Interviewer: The target is a bacterial DUF952 domain-containing protein: MIAQGRILHVTTPEAWRRDAETPFYEAESLASEGFIHNCRPGQLRGVLGRHFAGHRALVLLVVDASRLTSEVREEESHGETFPHVYGPIDRAAVVSVLPIETDSTGRFTLPEGIE

The starting antibody Fv, numbered sequentially along each chain, is: VH: DVQLQESGPSLVKPSQTLSLTCSVTGDSKRVALASWIRKFPGNRLEYMGFVNYSGEGDYNPSLKSRISITRDTSKNQYYLDLNSVTTEDTATYYCANARMIYWGQGTLVTVSA VL: DIVLTQSPATLSVTPGNSVSLSCRASQSVGMRLHWYQQKSHESPRLLIKYVSYVLSGIPSRFSGSGSGTDFTLSINSVETEDFGMYFCQQVLRSLTTFGGGTKLEIK

Co-folded model of the target and the binder:
């Protein structure tokens, strides 16, 4: 179950394992856009559909925003407000790492309590 | 790969506006944000600011009254305007991506009467 | 503003010897400190991120250590290609700042 004040980041197993010995996780968007994309539970299906079509297996990071050393900005996109992390994500702020996979229809099966 | 290249005048008179262009070629999606940094004759580096994905600037407070950083995504270009320059603004000016992994070659701008 | 003070300003070394370059922050930056090299007529190159994590392609003779306010860049057995400027950078705040630099030169 997702505690209040937690945000979600969708990534690949490869990206999550990259530089795992460092205390910080950096998505590609940090270098290209200046922030890491995150969402709230109710926004997850939209994010998966818009940005991860064609992926069969991903990793969902459950992030405790209170443990981040980077600024979180609430910014509008697609008629919603999203939590953007302006800096790396502290690995100590990642409280759960959840694999997610598509079913035979291509829809992701999400862990209980995520949505 | 991504290449960044600064262009603009090499000589500017005091009190004028210094205007520079950063042109991005190659894999330009890697430069959704560009930063400007300058290096003074004594080798001191100063971060000047960047323009974010929405086109808003985020500036070093010491320059805030004089600086504007903008972009034109259709041309893959980023612009620096620094108003009311003095000889103390003589420096080599660089553009770089947000994390400063890709840097331009730099362009020397001299401010003198 | 977070001020980074690098020392010494100039370090003369005979190739083959080892050196340590110091960076001190005016307040704690945790592990949010990077190191750059800039050789003559080149743009700065990122060497080490987050204190001690050396980038791919950087020679293994480079290492970093420290935390909080005191940081060190070490070069074991300096080679002639290593001469140039070295800068530390804090990346804790969106207003990133650089140290004043250390010039590494041949003795």
């Amino acid at each position: 179950m997702i505690a209040q004040g937690r945000i979600l980041h969708v990534t690949t197993p490869e990206a999550w394992r990259r530089d795992a010995e460092t205390p910080f996780y950096e998505a590609e968007s940090l270098a290209s856009e200046g922030f890491i994309h995150n969402c709230r539970p109710g926004q997850l299906r939209g994010v998966l559909g818009r940005h991860f079509a064609g992926h069969r297996a991903l990793v969902l990071l459950v992030v405790d925003a209170s443990r981040l050393t980077s600024e979180v900005r609430e910014e509008e996109s697609h008629g919603e407000t999203f939590p953007h992390v302006y800096g790396p994500i502290d690995r100590a702020a990642v409280v759960s790492v959840l694999p997610i996979e598509t079913d035979s229809t291509g829809r992701f099966t999400l862990p209980e309590g995520i949505e | 790969d991504v290449q960044l290249q600064e262009s603009g005048p090499s000589l500017v008179k005091p009190s004028q506006t210094l205007s520079l262009t950063c042109s991005v070629t190659g894999d330009s999606k890697r430069v959704a944000l560009a930063s400007w940094i300058r290096k003074f004759p004594g080798n001191r580096l100063e971060y000047m600011g960047f323009v974010n994905y929405s086109g808003e600037g985020d500036y070093n407070p010491s320059l805030k009254s004089r600086i504007s950083i903008t972009r034109d995504t259709s041309k893959n270009q980023y612009y620096l305007d620094l108003n009311s320059v003095t000889t103390e603004d003589t420096a080599t000016y660089y553009c770089a991506n947000a994390r400063m992994i890709y840097w331009g070659q730099g362009t020397l701008v001299t401010v003198s009467a | 503003d977070i001020v980074l003070t690098q020392s010494p300003a100039t370090l003369s070394v005979t190739p083959g010897n080892s050196v340590s370059l110091s960076c001190r922050a005016s307040q704690s930056v945790g592990m949010r400190l990077h190191w750059y090299q800039q050789k003559s007529h080149e743009s700065p190159r990122l060497l080490i991120k987050y204190v001690s994590y050396v980038l791919s392609g950087i020679p293994s003779r480079f290492s970093g250590s420290g935390s909080g306010t005191d940081f060190t860049l070490s070069i074991n057995s300096v080679e002639t290609e290593d001469f140039g400027m070295y800068f530390c950078q804090q990346v804790l705040r969106s207003l990133t700042t650089f140290g004043g630099g250390t010039k590494l030169e041949i003795k």

Designer: Every structure and binding effect here is a computer prediction, not a measurement.

Interviewer: The first trial is light-chain R32→L. This CDR-L1 arginine rests against target F24 and P88 and hydrogen-bonds to T69 and S70. Would you expect the mutation to loosen the binder's hold?

Designer: No, the predicted hold is about the same, so the starting design remains the running best. Leucine loses those hydrogen bonds but touches target F24, T69 and P88. Elsewhere, light-chain Y53 shifts toward target D19, and light-chain S94 gains a hydrogen bond to target R73, which may compensate.

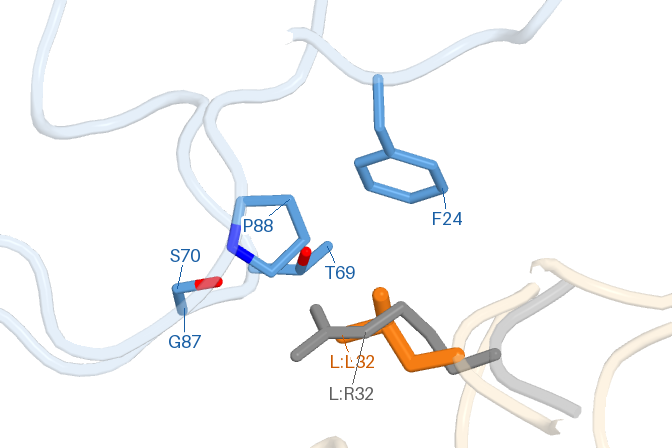
Light-chain R32→L near target F24, T69, S70 and P88, with the old side chain gray, the new one orange and the target blue. Here and below, any dashes link polar atoms that lie close in one sampled model; the text counts only contacts that most of the models share.

Interviewer: Heavy-chain D58, in CDR-H2, forms a salt bridge with target R73. How does D58→S alter recognition?

Designer: Predicted recognition worsens sharply, and no reliable bound arrangement emerges. Serine is shorter and uncharged, so losing that charge pair is the likely cause. The aspartate stays.

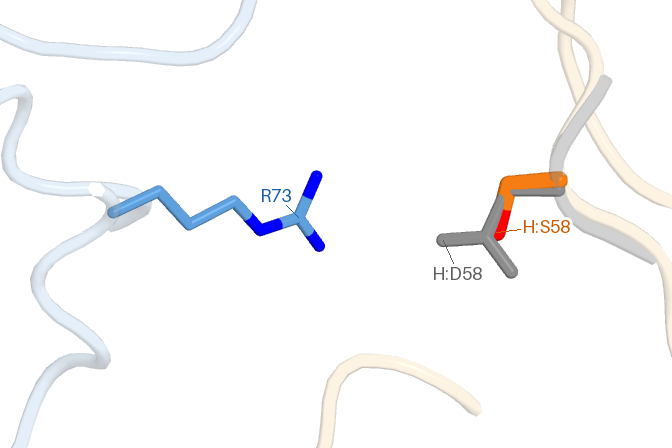
Heavy-chain D58→S beside target R73, with the variant laid onto the earlier design's pose.

Interviewer: Nearby, heavy-chain E56 has no consistent contact with the target. Would E56→N leave the binder binding any differently?

Designer: Yes, it is predicted to bind more strongly. Asparagine hydrogen-bonds to target E75. A neutral amide can donate a hydrogen bond to that carboxylate, whereas glutamate probably repels it. This becomes the running best.

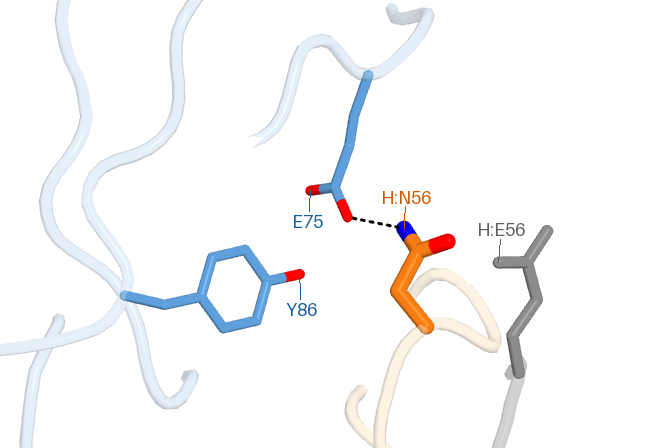
Heavy-chain E56→N near target E75 and Y86, with the old binder laid onto the new pose.

Interviewer: Next come light-chain R32→A, Y50→E and Y53→F together. R32 touches target F24, T69, S70 and P88. In CDR-L2, Y50 lies against target F24, E26 and P88, hydrogen-bonding to E26, while Y53 contacts target E21 through P23, hydrogen-bonding to E21's backbone. Is this variant stickier?

Designer: No, it is predicted to be far less sticky, with no dependable pose, and is dropped. The mutations remove hydrogen-bonding groups and packing surface, and could put a negative charge beside target E26. Their separate effects are unknown.

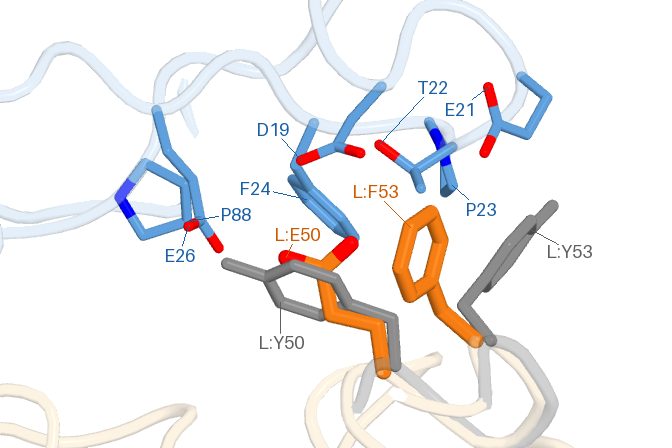
Light-chain Y50→E and Y53→F near target E21, F24, E26 and P88, with the variant laid onto the earlier design's pose.

Interviewer: Heavy-chain A32, in CDR-H1, makes a backbone-to-backbone hydrogen bond with target S32 and touches E33. Would you expect A32→Q to loosen the hold?

Designer: No, the modelled hold tightens. Glutamine keeps the backbone bond and nestles against both target S32 and E33. Its longer polar side chain plausibly covers more of this polar helical surface. It joins the running best.

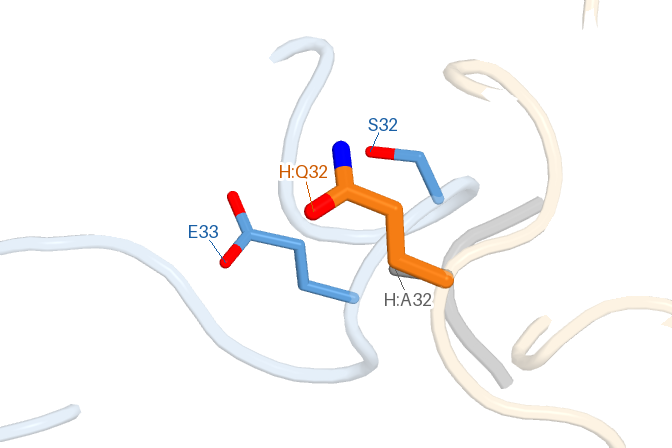
Heavy-chain A32→Q beside target S32 and E33.

Interviewer: Heavy-chain F50, in CDR-H2, sits against target Y86. How does F50→I alter recognition?

Designer: Recognition is predicted to worsen, so phenylalanine stays. Isoleucine makes no lasting target contact, and light-chain S94 loses its hydrogen bond to target R73. A shorter, branched side chain probably cannot reach the tyrosine as the aromatic ring does.

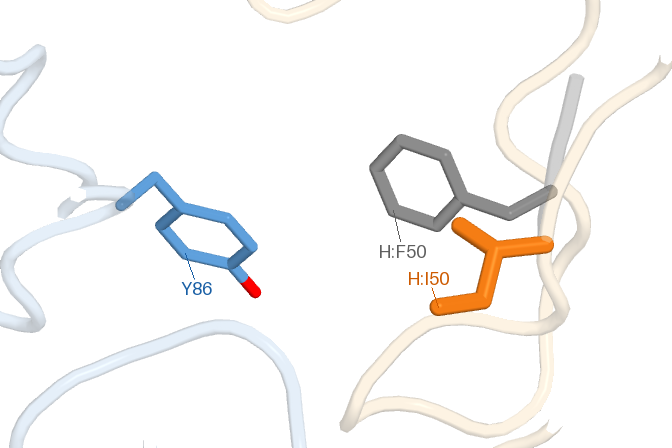
Heavy-chain F50→I near target Y86.

Interviewer: Now heavy-chain S54→F, D58→N and R99→H. S54 has no regular target contact, D58 pairs with target R73, and R99, in CDR-H3, leans on target L30 and A31. Would this bind any differently from the running best?

Designer: Yes, more weakly in the prediction, so none is kept. Phenylalanine reaches target F35 and histidine touches E26, L30 and A31, but asparagine only grazes R73. Heavy-chain Q32 and light-chain S94 also lose contacts. The missing salt bridge is a plausible cause, given D58→S, though this trial cannot isolate it.

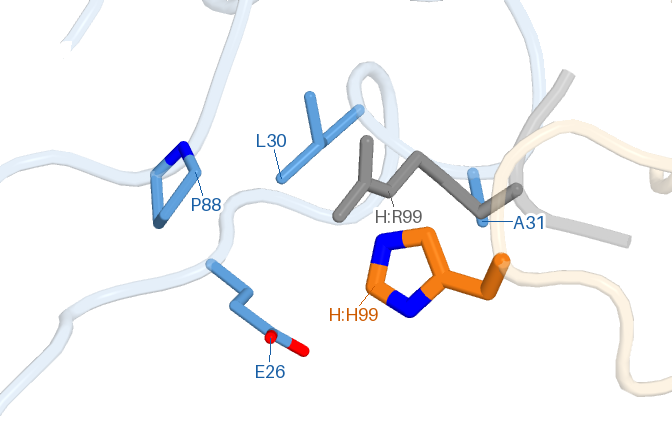
Heavy-chain R99→H near target E26, L30 and A31.

Interviewer: Heavy-chain Y53, in CDR-H2, touches target F35. Does Y53→K make the binder stickier?

Designer: No, it is predicted to be about equally sticky, and the running best stands. Lysine finds no stable partner, which suggests that the tyrosine's contact contributes little.

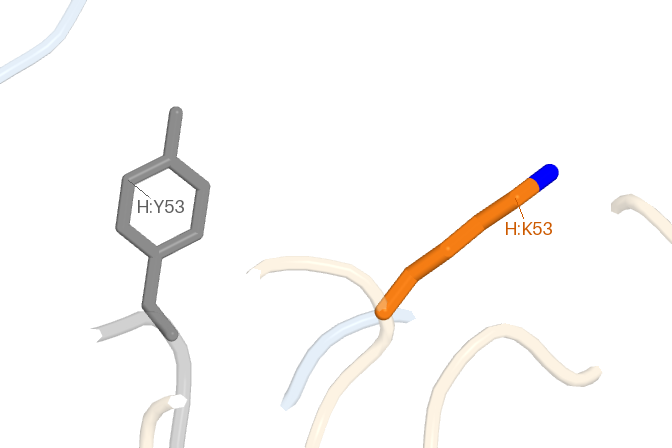
Heavy-chain Y53→K, with the old binder laid onto the new pose and no target residue close enough to draw.

Interviewer: The next trial combines heavy-chain Y53→K with R99→L and M100→L. Y53 touches target F35, R99 touches target L30 and A31, and M100 has no consistent contact. Would you expect a looser hold?

Designer: No, the predicted hold is tighter, and all three enter the running best. Heavy-chain L99 fits against target L30 and A31, K53 just brushes target E33, and L100 makes no steady contact. Heavy-chain L33 loses a backbone hydrogen bond to target S32.

Since Y53→K alone changes little, the CDR-H3 pair is the likelier source. Leucine suits those nonpolar target side chains, but the two leucines' contributions cannot be separated.

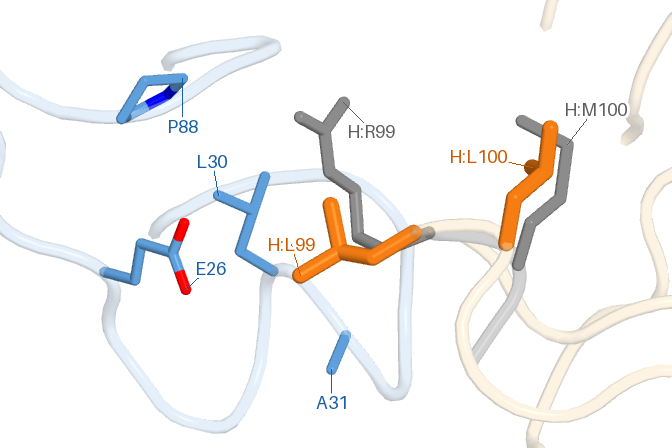
Heavy-chain R99→L and M100→L near target E26, L30 and A31.

Interviewer: Consider heavy-chain Q32→N and N52→W with light-chain L92→T. Q32 contacts target S32 and E33, N52 in CDR-H2 hydrogen-bonds to target Y86, and L92 in CDR-L3 skims target T69. How does recognition change?

Designer: It is predicted to worsen greatly, and the complex has no trustworthy pose. Bulky tryptophan might disrupt the bond to target Y86, and the shorter asparagine might cover less of the helix, but no single mutation can be blamed. All are discarded.

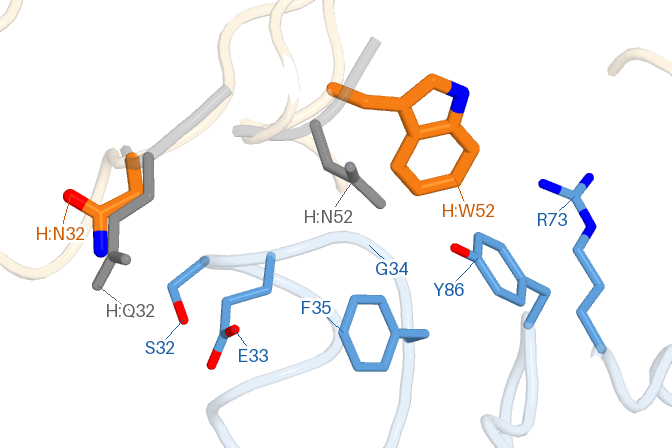
Heavy-chain N52→W and Q32→N near target S32, E33, R73 and Y86.

Interviewer: Light-chain S94, in CDR-L3, hydrogen-bonds to target R73. Would S94→A leave the binder binding any differently?

Designer: No, predicted binding is essentially the same, and serine stays. Alanine has no hydroxyl and only brushes target R73 and Y86. That hydrogen bond seems dispensable, perhaps because heavy-chain D58 already engages the arginine.

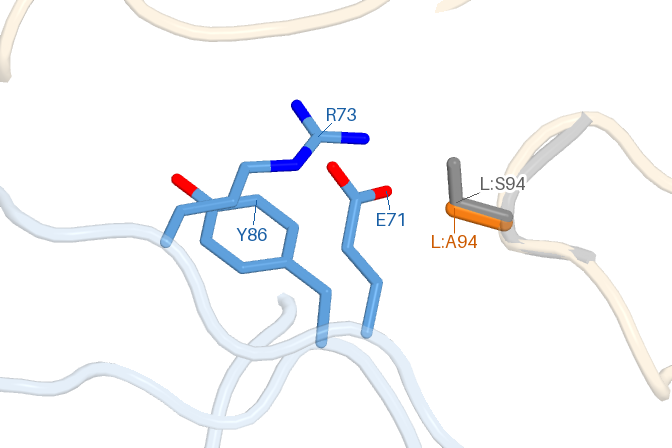
Light-chain S94→A near target E71, R73 and Y86.

Interviewer: Next are heavy-chain A98→G and L99→I with light-chain Y50→H. A98 touches target A31 and bonds to it backbone to backbone, L99 meets target L30 and A31, and Y50 spans target F24, E26 and P88. Does this make the binder stickier?

Designer: No, it is predicted to be less sticky and is set aside. Glycine keeps the backbone bond but loses the packing, isoleucine keeps leucine's contacts, and histidine retains only target F24. Heavy-chain L33 gains contact with target S32. The losses at heavy-chain 98 and light-chain 50 could both contribute.

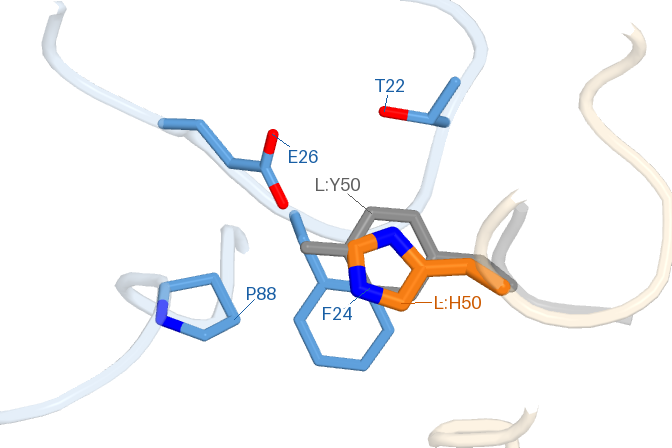
Light-chain Y50→H near target F24, E26 and P88.

Interviewer: Take heavy-chain L99→F alone, where leucine rests on target L30 and A31. Would you expect it to loosen the hold?

Designer: Yes, the modelled hold loosens, so leucine stays. Phenylalanine keeps both contacts and adds target E26, so the contacts alone don't explain the result. The ring may be too bulky here, or poorly suited to that carboxylate.

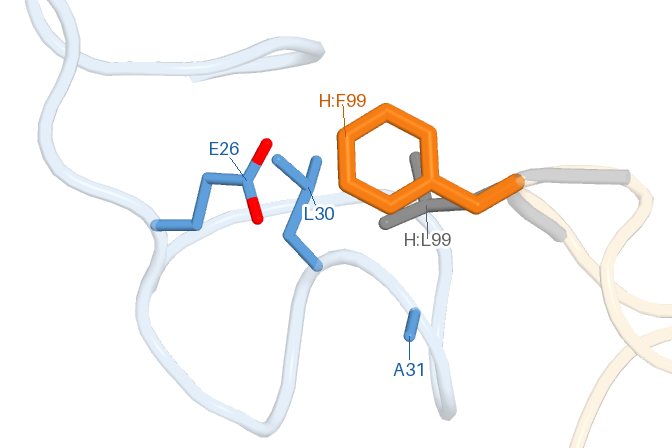
Heavy-chain L99→F near target E26, L30 and A31.

Interviewer: How does light-chain Y50→P alter recognition? The tyrosine covers target F24, E26 and P88 and hydrogen-bonds to E26.

Designer: Predicted recognition worsens, and the running best is unchanged. Proline touches only target F24. It lacks tyrosine's reach and hydroxyl, which probably accounts for the loss, and it may also constrain the loop.

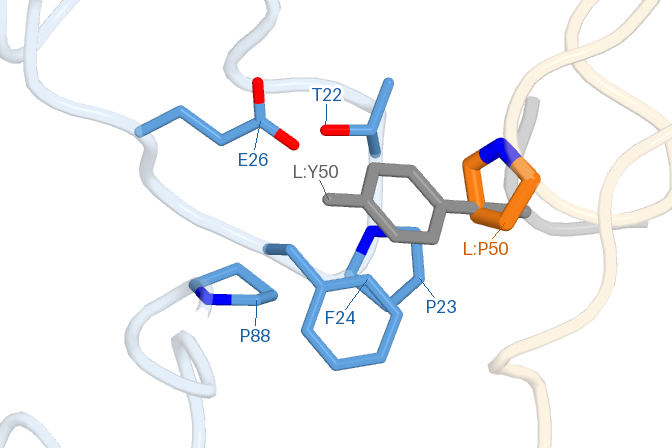
Light-chain Y50→P near target F24, E26 and P88.

Interviewer: Now heavy-chain F50→M, N52→K and N56→D. F50 touches target Y86, N52 hydrogen-bonds to it, and N56 now lies against target E75. Would this bind any differently?

Designer: Yes, it is predicted to bind far more weakly, and none is carried forward. Methionine and aspartate make no steady contacts, while lysine puts a positive charge near target R73. Heavy-chain A98 and light-chain S94 lose contacts too. Repulsion and lost contact with target Y86 probably combine, and aspartate may restore the mismatch with target E75.

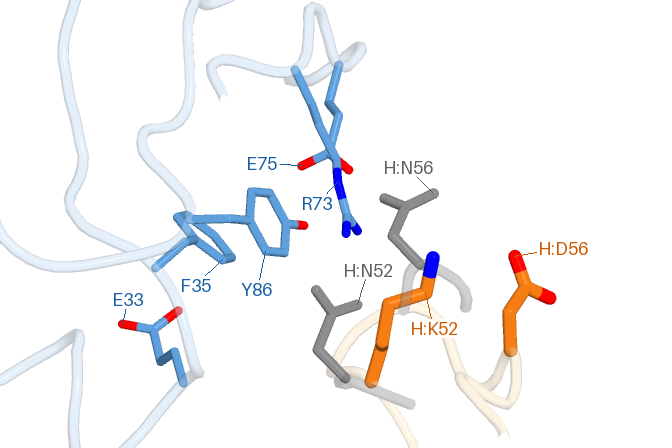
Heavy-chain N52→K and N56→D near target R73, E75 and Y86.

Interviewer: Heavy-chain F50→I returns, this time in the current running best, where phenylalanine still meets target Y86. Does it make the binder stickier?

Designer: No, it is again predicted to be less sticky and is dropped. Isoleucine loses target Y86. Heavy-chain N97 gains a hydrogen bond to target A31's backbone, but heavy-chain N56 and A98 and light-chain S94 lose contacts. The same result in two backgrounds suggests that the ring matters.

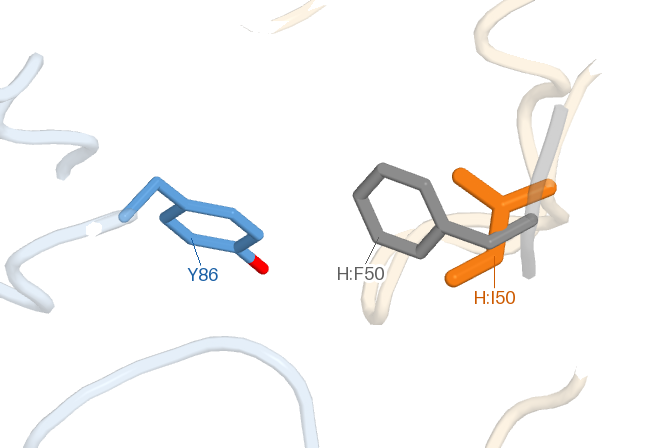
Heavy-chain F50→I beside target Y86.

Interviewer: Heavy-chain R30, in CDR-H1, only grazes target A31 and S32. Would you expect R30→H to loosen the hold?

Designer: No, the predicted hold is about the same, so arginine stays. Histidine hydrogen-bonds to target E28, but a bond at the edge of the interface may gain little over bonding to water.

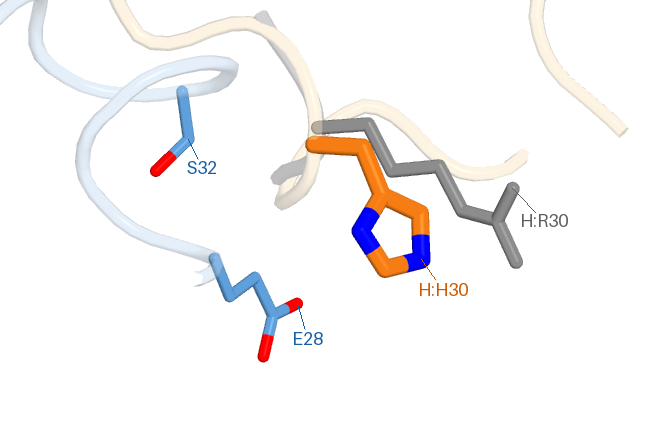
Heavy-chain R30→H near target E28 and S32.

Interviewer: Light-chain Y50 lies across target F24, E26 and P88, with its hydrogen bond to E26. How does Y50→R alter recognition?

Designer: Predicted recognition worsens sharply, and tyrosine stays. Arginine touches target F24 and forms a salt bridge with E26, but loses the packing against E26 and P88. Heavy-chain L33 regains its backbone bond, while heavy-chain A98 and light-chain Y53 each lose a contact. The charge pair apparently cannot replace the ring's fit.

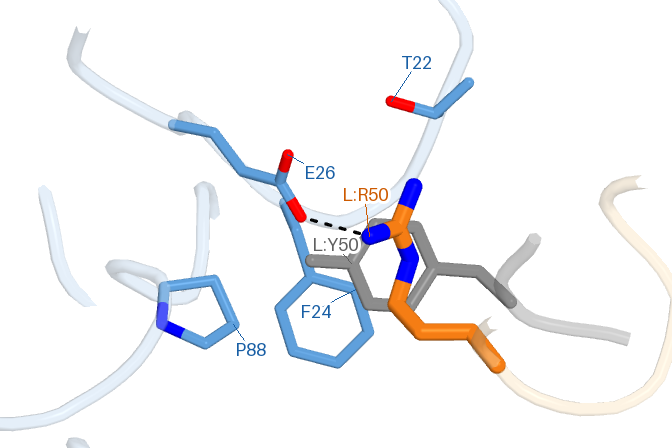
Light-chain Y50→R near target F24, E26 and P88.

Interviewer: Which design comes out best overall?

Designer: The one carrying heavy-chain A32→Q, Y53→K, E56→N, R99→L and M100→L, with the light chain unchanged. It is predicted to bind far better than the start, with a confidently modelled interface.

Its sequence is: VH: DVQLQESGPSLVKPSQTLSLTCSVTGDSKRVQLASWIRKFPGNRLEYMGFVNKSGNGDYNPSLKSRISITRDTSKNQYYLDLNSVTTEDTATYYCANALLIYWGQGTLVTVSA VL: DIVLTQSPATLSVTPGNSVSLSCRASQSVGMRLHWYQQKSHESPRLLIKYVSYVLSGIPSRFSGSGSGTDFTLSINSVETEDFGMYFCQQVLRSLTTFGGGTKLEIK

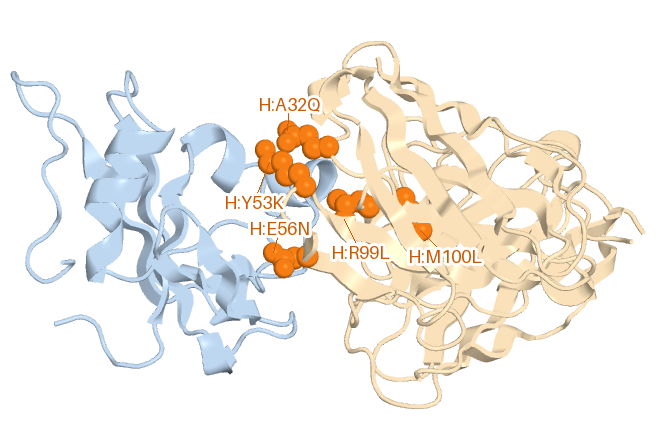
The whole final complex, with the target pale blue, the binder pale orange and the side chains that differ from the start as orange spheres.

Interviewer: What does this target want from a binder?

Designer: The predictions favor aromatic rings in two places: tyrosine at light-chain 50, across target F24, E26 and P88, and phenylalanine at heavy-chain 50, against target Y86. They favor aspartate at heavy-chain 58 to pair with target R73, and neutral asparagine at heavy-chain 56 beside target E75. Along the target's L30 to E33 helix, they favor glutamine at heavy-chain 32 and leucine over phenylalanine at heavy-chain 99.

Heavy-chain N52 and A98 and light-chain K49 and Y53 also hold the modelled interface, though none is varied alone. Heavy-chain 30 and 53 and light-chain 32 and 94 each tolerate a substitution.

The predictions argue against negative charge near target E75, probably against positive charge near R73, and against giving up either aromatic ring, even for a new salt bridge.